Mutating a minibinder against a universal stress protein

The target was a universal stress protein from Myxococcia, or possibly one domain of it.

Target sequence: MSNASRIFVALDASDGAPVVLAAAMKLADLSGGKLVLFRAVGIPPDLPPAIFEMTNSRVEETLLKNARKDLELHATAAEGRVEKIHAAFGTAWDTICREAKEVGADLIVIGSLGHSRFARMLGTTAAKVVNNADLNVLVVRTIL

Starting minibinder: MAKPEVRFNPDGSLILRGSEIRELPDSVEILIEGVWFIASSKYEPEIREDPDGSKYVVFRRRR

Predicted structure:
């Protein structure tokens, strides 16, 4: 009807990211959906807000630029399946949950960071997304 | 030989069909085209069976 299903794919800089992307491509192909690729760029811990604004604005711009370049490479590898790339500065799990909801995604896809039989032993970001997202979440096993 | 399937339902649920399904204490895992996907028990995944015996997983949306 008005929208194809939207699959929100959180990709980090790890070696698992290509596996997560390939899995998301299969989901898109089988569902007729489209991918939104996302990268959260971290907030330095324990910085006062005023100092954060003064010292991190140029770092933030650089980190976002690099994240977008990386996402563009992933989008190229996804061969026309990606409708949008997006990077945002913030705590990873919170930003993933918020941005996925804001774009109207139907599904969040993230990597497991190295285990398949212990859902509770997900990486911190994946575990928090599973526990806090208002959307369905699928975790991709990144170790075969 | 069941064909793989990923379907978004209008009610917000998701249907997954693959070549293998593993039911674990805290999750359901499903193999789709060589990739294992993990559905946490938090989303109450249900394993269902068609009349022909083939199995699939339904994710129920929280709320």
């Amino acid at each position: 009807m008005s929208n194809a299903s939207r699959i929100f794919v959180a990709l980090d800089a790890s070696d698992g990211a290509p596996v997560v992307l390939a899995a998301a491509m299969k989901l898109a192909d089988l569902s007729g959906g489209k991918l939104v690729l996302f990268r959260a760029v971290g907030i330095p811990p324990d910085l006062p807000p005023a100092i954060f604004e003064m010292t991190n604005s140029r770092v933030e711009e650089t980190l976002l630029k690099n994240a977008r370049k990386d996402l563009e490479l992933h989008a190229t590898a996804a061969e026309g399946r990606v409708e949008k790339i997006h990077a945002a500065f913030g705590t990873a799990w919170d930003t993933i949950c918020r941005e996925a909801k804001e774009v109207g995604a139907d599904l969040i896809v993230i990597g497991s960071l190295g285990h398949s039989r212990f859902a509770r032993m997900l990486g911190t970001t994946a575990a928090k997304v599973v526990n806090n997202a208002d959307l369905n979440v699928l975790v991709v096993r990144t170790i075969l | 030989m069941a064909k793989p399937e990923v379907r978004f339902n209008p009610d917000g649920s998701l249907i997954l069909r693959g070549s293998e399904i593993r039911e674990l204490p805290d999750s359901v895992e499903i193999l789709i085209e060589g990739v294992w996907f993990i559905a946490s028990s938090k989303y109450e995944p249900e394993i269902r069976e068609d009349p022909d015996g083939s199995k699939y997983v339904v994710f129920r949306r929280r709320r």

Every structure described here was a computed model of binder and target, and every binding outcome was a prediction drawn from those models.

Step 1 introduced V6A, and the mutant was predicted to bind about as tightly as the starting design, which remained the reference. Val6, on the binder's first strand, had rested against Leu27, Leu30 and Ser31 of a target helix. The smaller alanine lost Leu27 but kept Leu30 and formed a backbone hydrogen bond with Ser31. Binder Glu33 also gained a salt bridge to target Lys26, so gains may have offset losses.

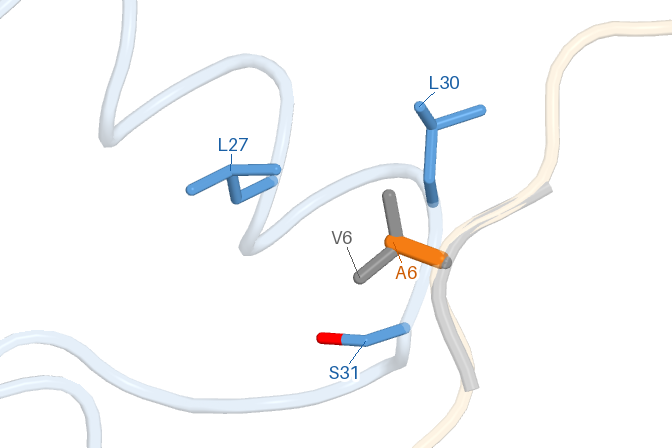
V6A beside Leu27, Leu30 and Ser31, with the old side chain in gray, the new one in orange and target residues in blue. The close-ups each come from a single predicted structure, whose polar contacts are dashed; the text goes by what most predictions agree on, which may be fewer bonds.

Step 2 tested K42I, which left predicted binding essentially unchanged and was not kept. The binder's loop residue Lys42 had lain against target Asn131, whereas isoleucine only grazed Val130 and Asn131. Neither the positive charge nor the original contact appeared to contribute much.

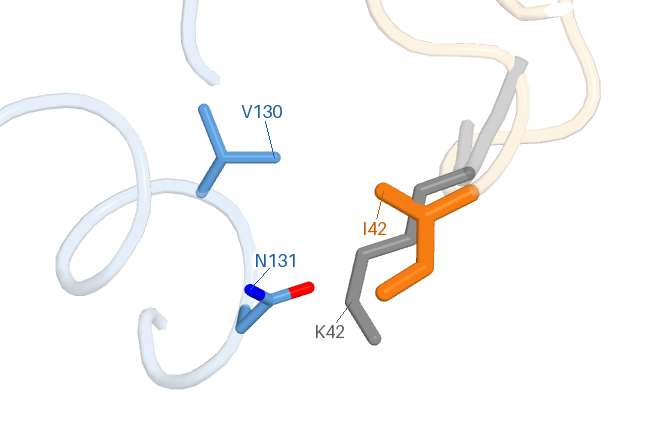
K42I with target Val130 and Asn131.

Step 3 made Y43N, and this design was predicted to bind more tightly. Tyr43, in a binder loop, had hydrogen-bonded to the backbone of target Val130 and leaned on Asn136 and Val137. Asparagine bonded to the backbone of Val137 instead. Binder Arg60 gained a backbone hydrogen bond to target Asn136, and binder Arg62 moved its bond from target Asn131 to Leu135. A compact amide probably suited the exposed backbone of this target strand better than a bulky ring. The mutant became the reference.

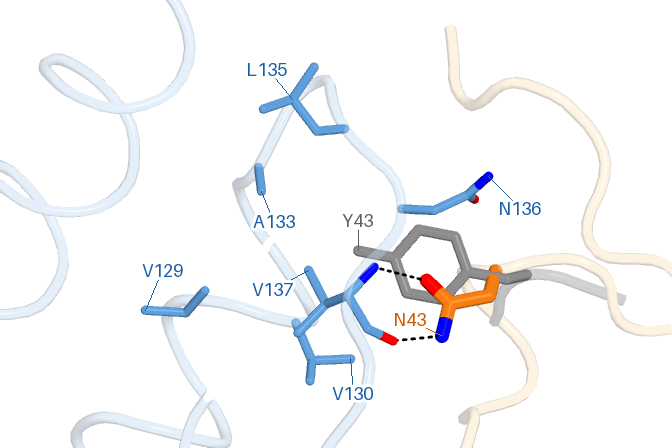
Y43N among target residues including Val130, Asn136 and Val137.

In step 4, E33L was predicted to bind about as well as the reference. Binder Glu33 had touched target Lys26. Leucine kept that contact, added a backbone hydrogen bond to it and reached target Leu30. The added contacts brought no evident benefit, and glutamate stayed.

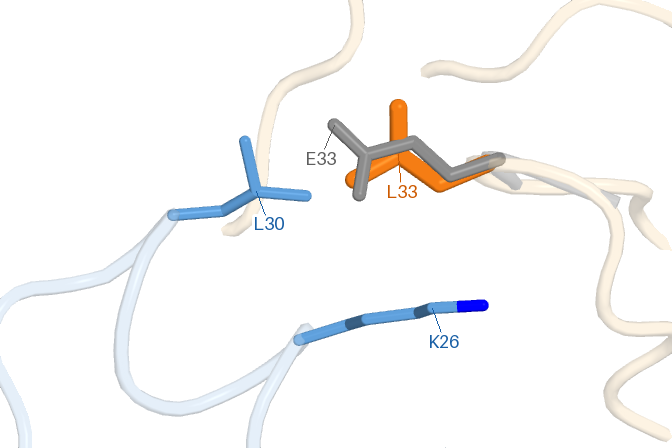
E33L next to target Lys26 and Leu30.

With F37I in step 5, the design was predicted to bind more weakly. Phe37, on the binder's fifth strand, had spanned target Ala23 and Leu27 on the helix and Leu138 and Val140 on the neighboring strand. Isoleucine reached only Leu138, and binder Arg60 and Arg62 lost their links to target Asn136 and Leu135. Hydrophobicity alone was apparently insufficient, since this patch seemed to need the breadth of the ring. Phe37 was retained.

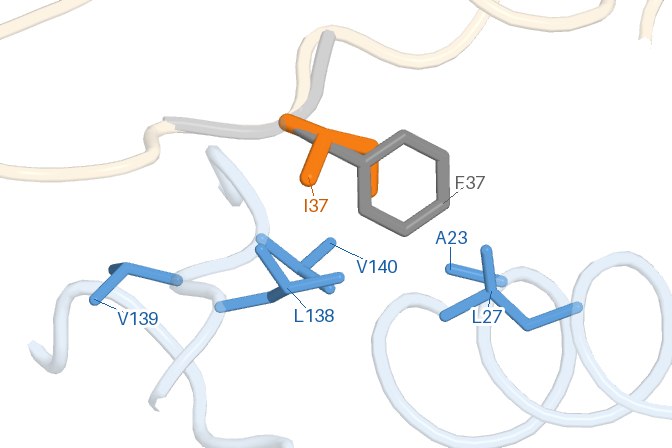
F37I facing target Ala23, Leu27, Leu138, Val139 and Val140.

Step 6 combined E29W, W36Q and N43Y, and the triple mutant was predicted to bind more weakly. Binder Glu29 had formed a salt bridge with target Arg141, while tryptophan there found no lasting partner. Binder Gln36 preserved the backbone pairing with Arg141 and added another hydrogen bond to it. At binder position 43, tyrosine lost the bond to target Val137. The missing salt bridge and hydrogen bond were both plausible causes, but this step could not separate them, and the set was discarded.

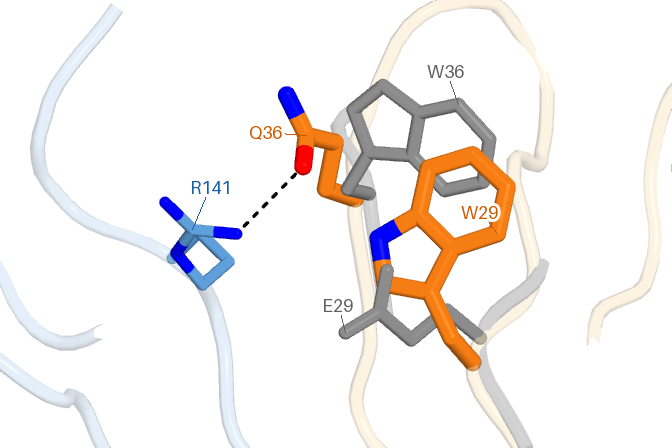
W36Q and E29W around target Arg141.

Step 7 tried K42S, with no appreciable change in predicted binding. In the current reference, binder Lys42 lay against target Val130, and serine replaced that contact with a hydrogen bond to the Val130 backbone. Lysine stayed, although charged, hydrophobic and small polar side chains had all been tolerated here.

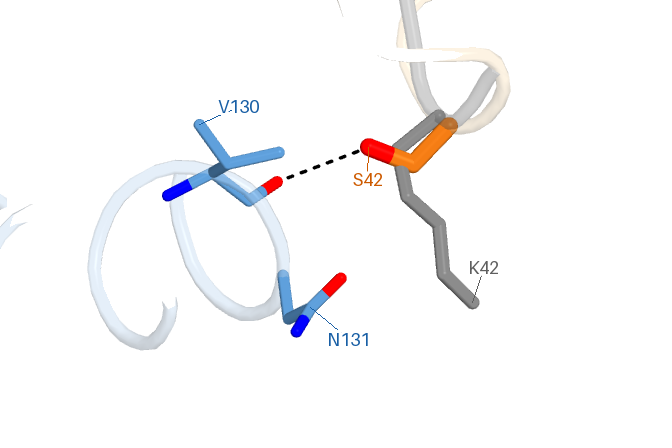
K42S near target Val130 and Asn131.

Step 8 brought in F8L, which was predicted to bind more weakly and was dropped. Phe8, on the binder's first strand, had nestled among target Ser5, Ile7, Ser31, Asp106 and Leu107. Leucine no longer reached Ser31 or Asp106, and binder Leu14 shifted from target Leu107 to Leu138. The smaller side chain probably filled this site less completely than the flat aromatic ring.

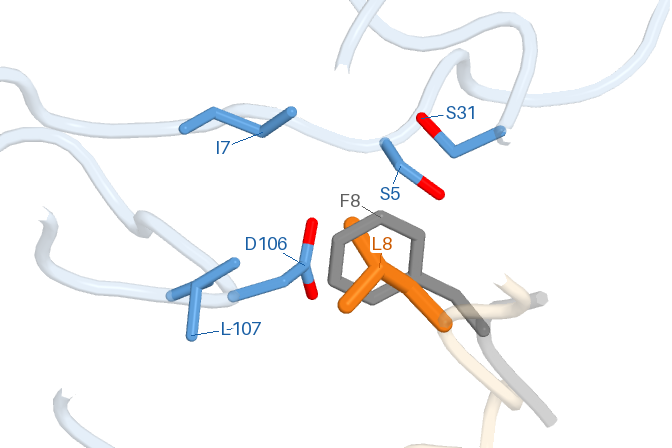
F8L amid target Ser5, Ile7, Ser31, Asp106 and Leu107.

For R22H, in step 9, predicted binding stayed level. Arg22, on the binder's third strand, had sat near the like charge of target Arg141. Histidine made no persistent contact, and binder Glu29 gained a salt bridge to target Arg120. Removing an apparent repulsion might have been expected to help, but the contacts did not explain why it made no difference. The reference stood.

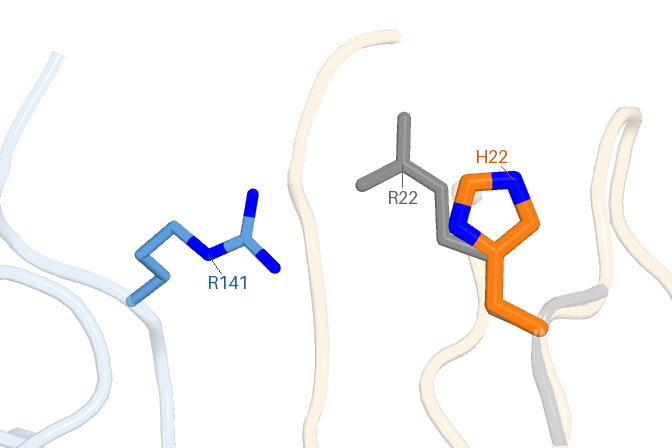
R22H with target Arg141.

Step 10 made R60N, and the design was predicted to bind much as before. The binder's loop residue Arg60 had made a backbone hydrogen bond to target Asn136, which asparagine only brushed. That bond seemed dispensable on its own, and the mutation was not adopted.

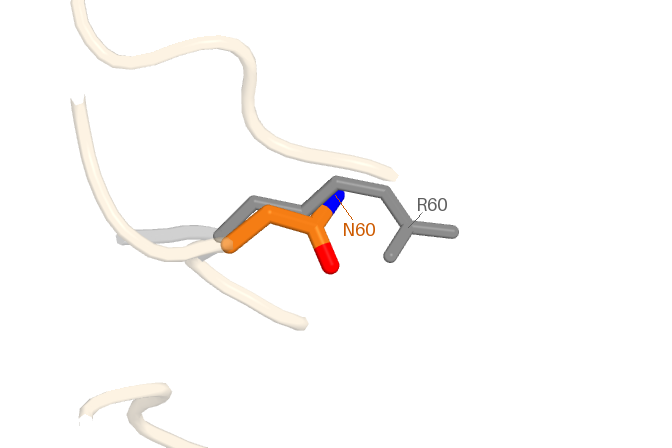
R60N, with no target residue near enough to be drawn.

In step 11, R22Q was predicted to bind neither more tightly nor more weakly. Glutamine removed the binder's positive charge near target Arg141 and made only glancing contact with it and Arg120. Together with the histidine result, this suggested that the repulsion cost little, perhaps because flexible arginines can turn away from each other. Arg22 remained.

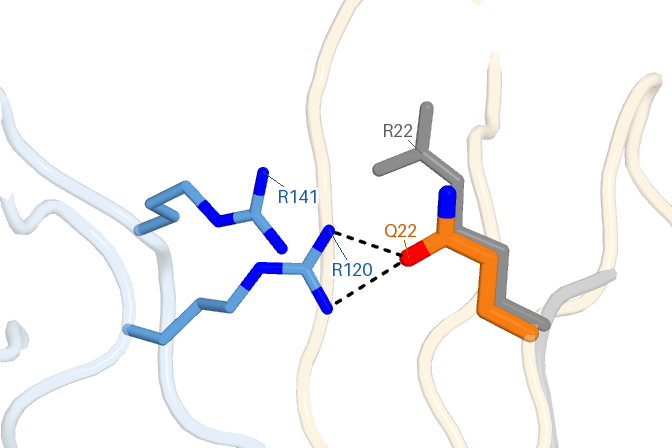
R22Q near target Arg120 and Arg141.

Step 12 tested V6Q, giving a design that was predicted to bind more weakly. Of the valine's partners on the target helix, glutamine kept only Leu30, and binder Pro4 lost its own contact with that leucine. Alanine had also given up target Leu27 without penalty, so that loss alone was an unlikely cause. More plausibly, a longer, polar side chain fitted poorly against the leucines. Valine was kept.

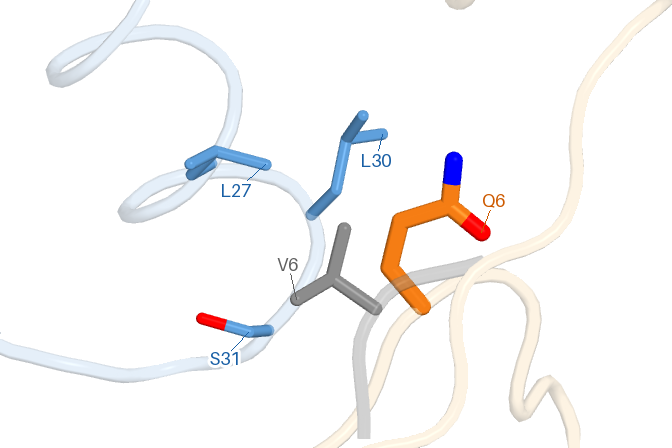
V6Q beside target Leu27, Leu30 and Ser31.

Step 13 introduced F59L, and the mutant was predicted to bind more tightly. In the reference, Phe59 on the binder's seventh strand had touched only target Leu138. Leucine contacted both Leu138 and Asn136, while binder Ser40 came to rest against target Val130. A smaller hydrophobic side chain may have let the surfaces settle together more closely. This design became the reference.

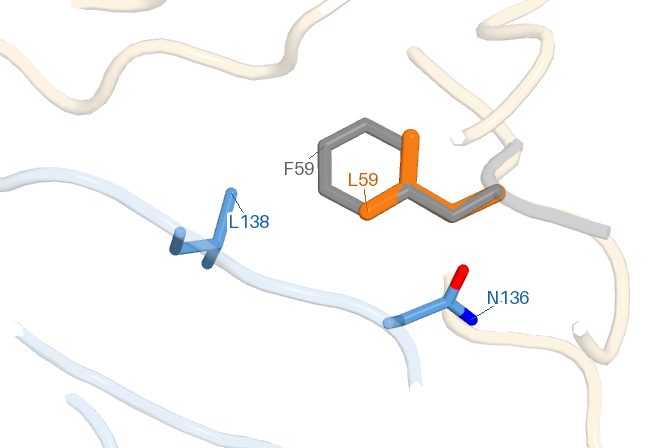
F59L with target Asn136 and Leu138.

Step 14 joined F8L, F37L and S40V, and the result was predicted to bind far more weakly. Binder Leu8 fell short of target Asp106, and binder Leu37 kept only Val140 from the phenylalanine's hydrophobic patch. Valine at binder position 40 added target Leu122 to the existing Val130 contact. The large drop was consistent with the earlier penalties for replacing either ring, although the share of each mutation was unknown. None was carried forward.

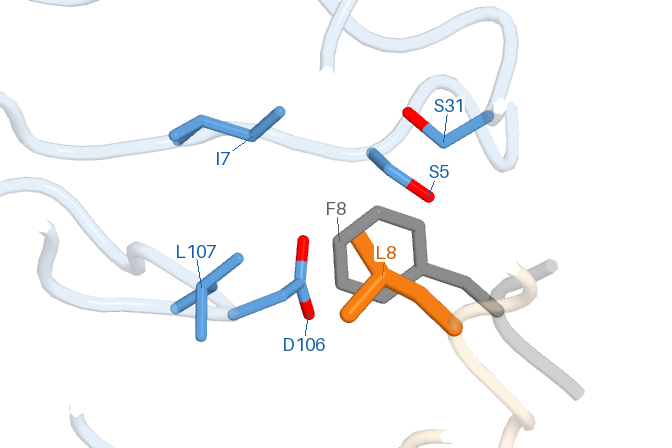
F8L surrounded by target Ser5, Ile7, Ser31, Asp106 and Leu107.

Step 15 grouped G12E, R61Q and R62D, and predicted binding was about the same. Binder Glu12, like the glycine before it, only skimmed target Asn136, while binder Gln61 picked up target Leu135. Aspartate at binder position 62 gave up the arginine's contacts with target Ala133, Leu135 and Asn136. Binder Asn43 lost its bond to target Val137, but binder Ser40 paired with that backbone instead. These exchanges may have balanced, and the reference was unchanged.

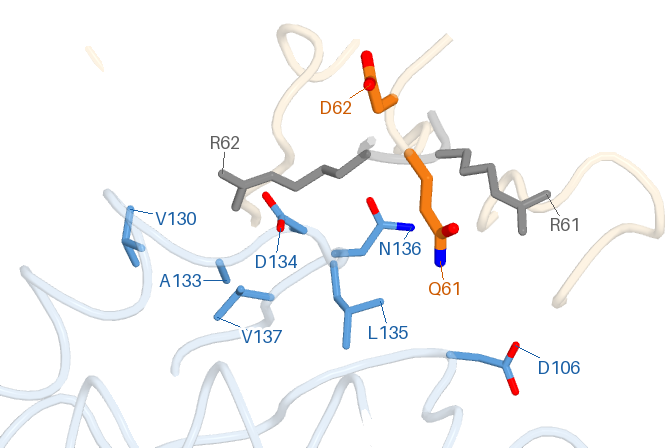
R62D and R61Q near target residues including Ala133, Asp134, Leu135 and Asn136.

With F37K in step 16, the design was predicted to bind far more weakly and was set aside. Lysine abandoned the phenylalanine's hydrophobic contacts and merely grazed target Val139, Val140 and Arg141. Binder Val35, Asn43 and Leu59 lost contacts as well. Burying a charge among nonpolar residues is costly, which probably explained why lysine did more harm than isoleucine had.

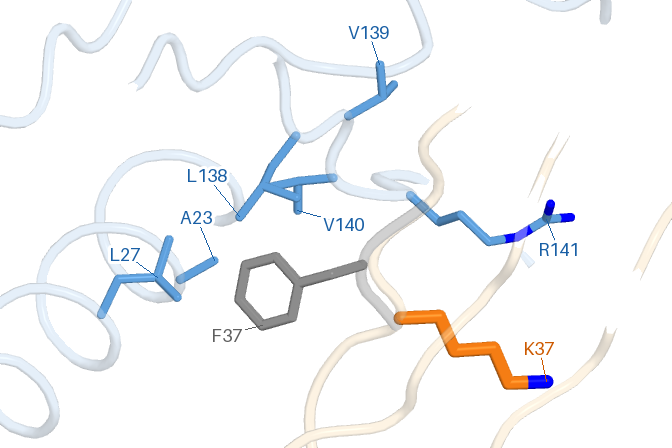
F37K facing target residues including Ala23, Leu27, Leu138 and Val140.

Step 17 combined R22V, L24F and N43Q, and this design was predicted to bind more tightly. Binder Val22 removed the like charge near target Arg141 without making a contact of its own. Binder Phe24 lay against target Arg120, which leucine had scarcely reached, and aromatic rings often pair well with arginine. Binder Gln43 kept the hydrogen bond to the backbone of target Val137 and now nestled against that residue instead of Asn136. Earlier results made charge removal alone an unlikely explanation, but no mutation could be credited individually. All three entered the new reference.

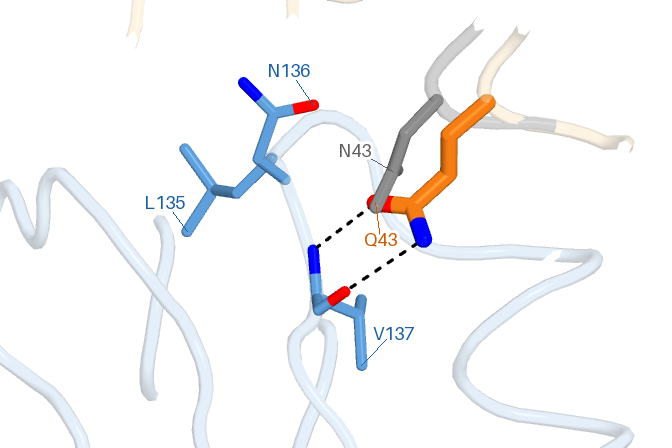
N43Q alongside target Leu135, Asn136 and Val137.

Step 18 made Q43Y, which was predicted to bind more weakly and was not kept. Tyrosine lost the glutamine's hydrogen bond and contact with target Val137 and found no stable replacement, while binder Lys42 lost target Val130. This single mutation supported the inference that an amide suited the site better than a large ring.

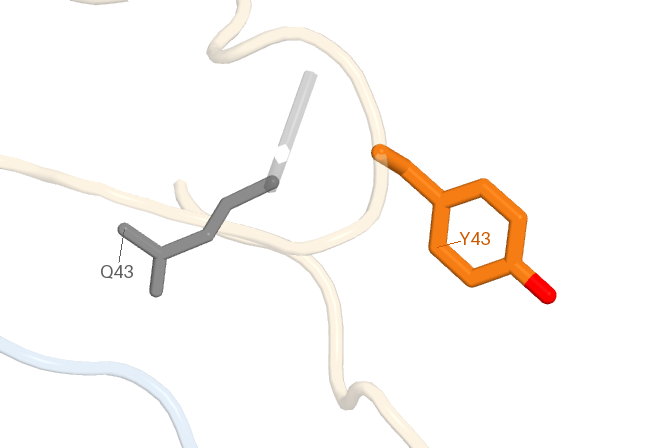
Q43Y, with the old binder overlaid on the new pose and no target residue near enough to be drawn.

The best design overall came from step 17. It differed from the start by R22V, L24F, Y43Q and F59L, and it was predicted to bind far more tightly, with a confidently modeled interface.

Final minibinder: MAKPEVRFNPDGSLILRGSEIVEFPDSVEILIEGVWFIASSKQEPEIREDPDGSKYVVLRRRR

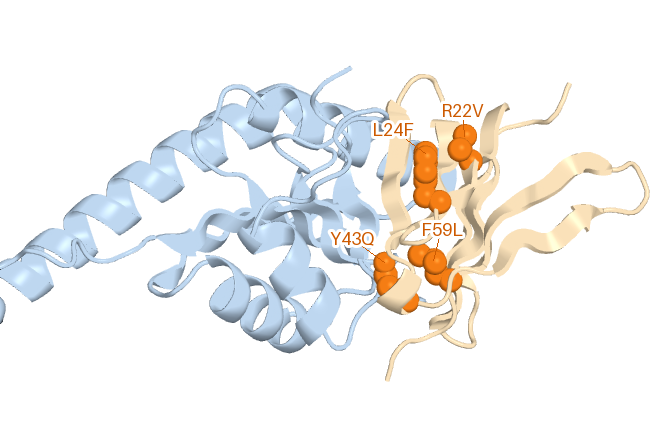
The whole final complex, with the target in pale blue, the binder in pale orange and side chains that differ from the start as orange spheres.

The predictions favored a binder that covered the hydrophobic surface between the target's helix and strands. The clearest anchors were binder Phe37, over target Ala23, Leu27, Leu138 and Val140, and binder Phe8, against target Ile7, Leu107 and their neighbors. Binder position 6 suited a small nonpolar side chain, and position 59 did better with leucine than phenylalanine. Along the target strand, binder Ile38 paired with the backbone of Val139, and position 43 favored asparagine or glutamine able to bond to the backbone of Val137.

At the edges, the best model placed binder Phe24 and Asp26 against target Arg120 and binder Glu29 against target Arg141, although their separate contributions were not established. Binder positions 22, 33, 42 and 60 tolerated the substitutions tried. The changes to avoid, according to the predictions, were smaller aliphatic side chains at binder positions 8 and 37, glutamine at 6, tyrosine at 43 and, above all, a buried charge such as lysine at 37.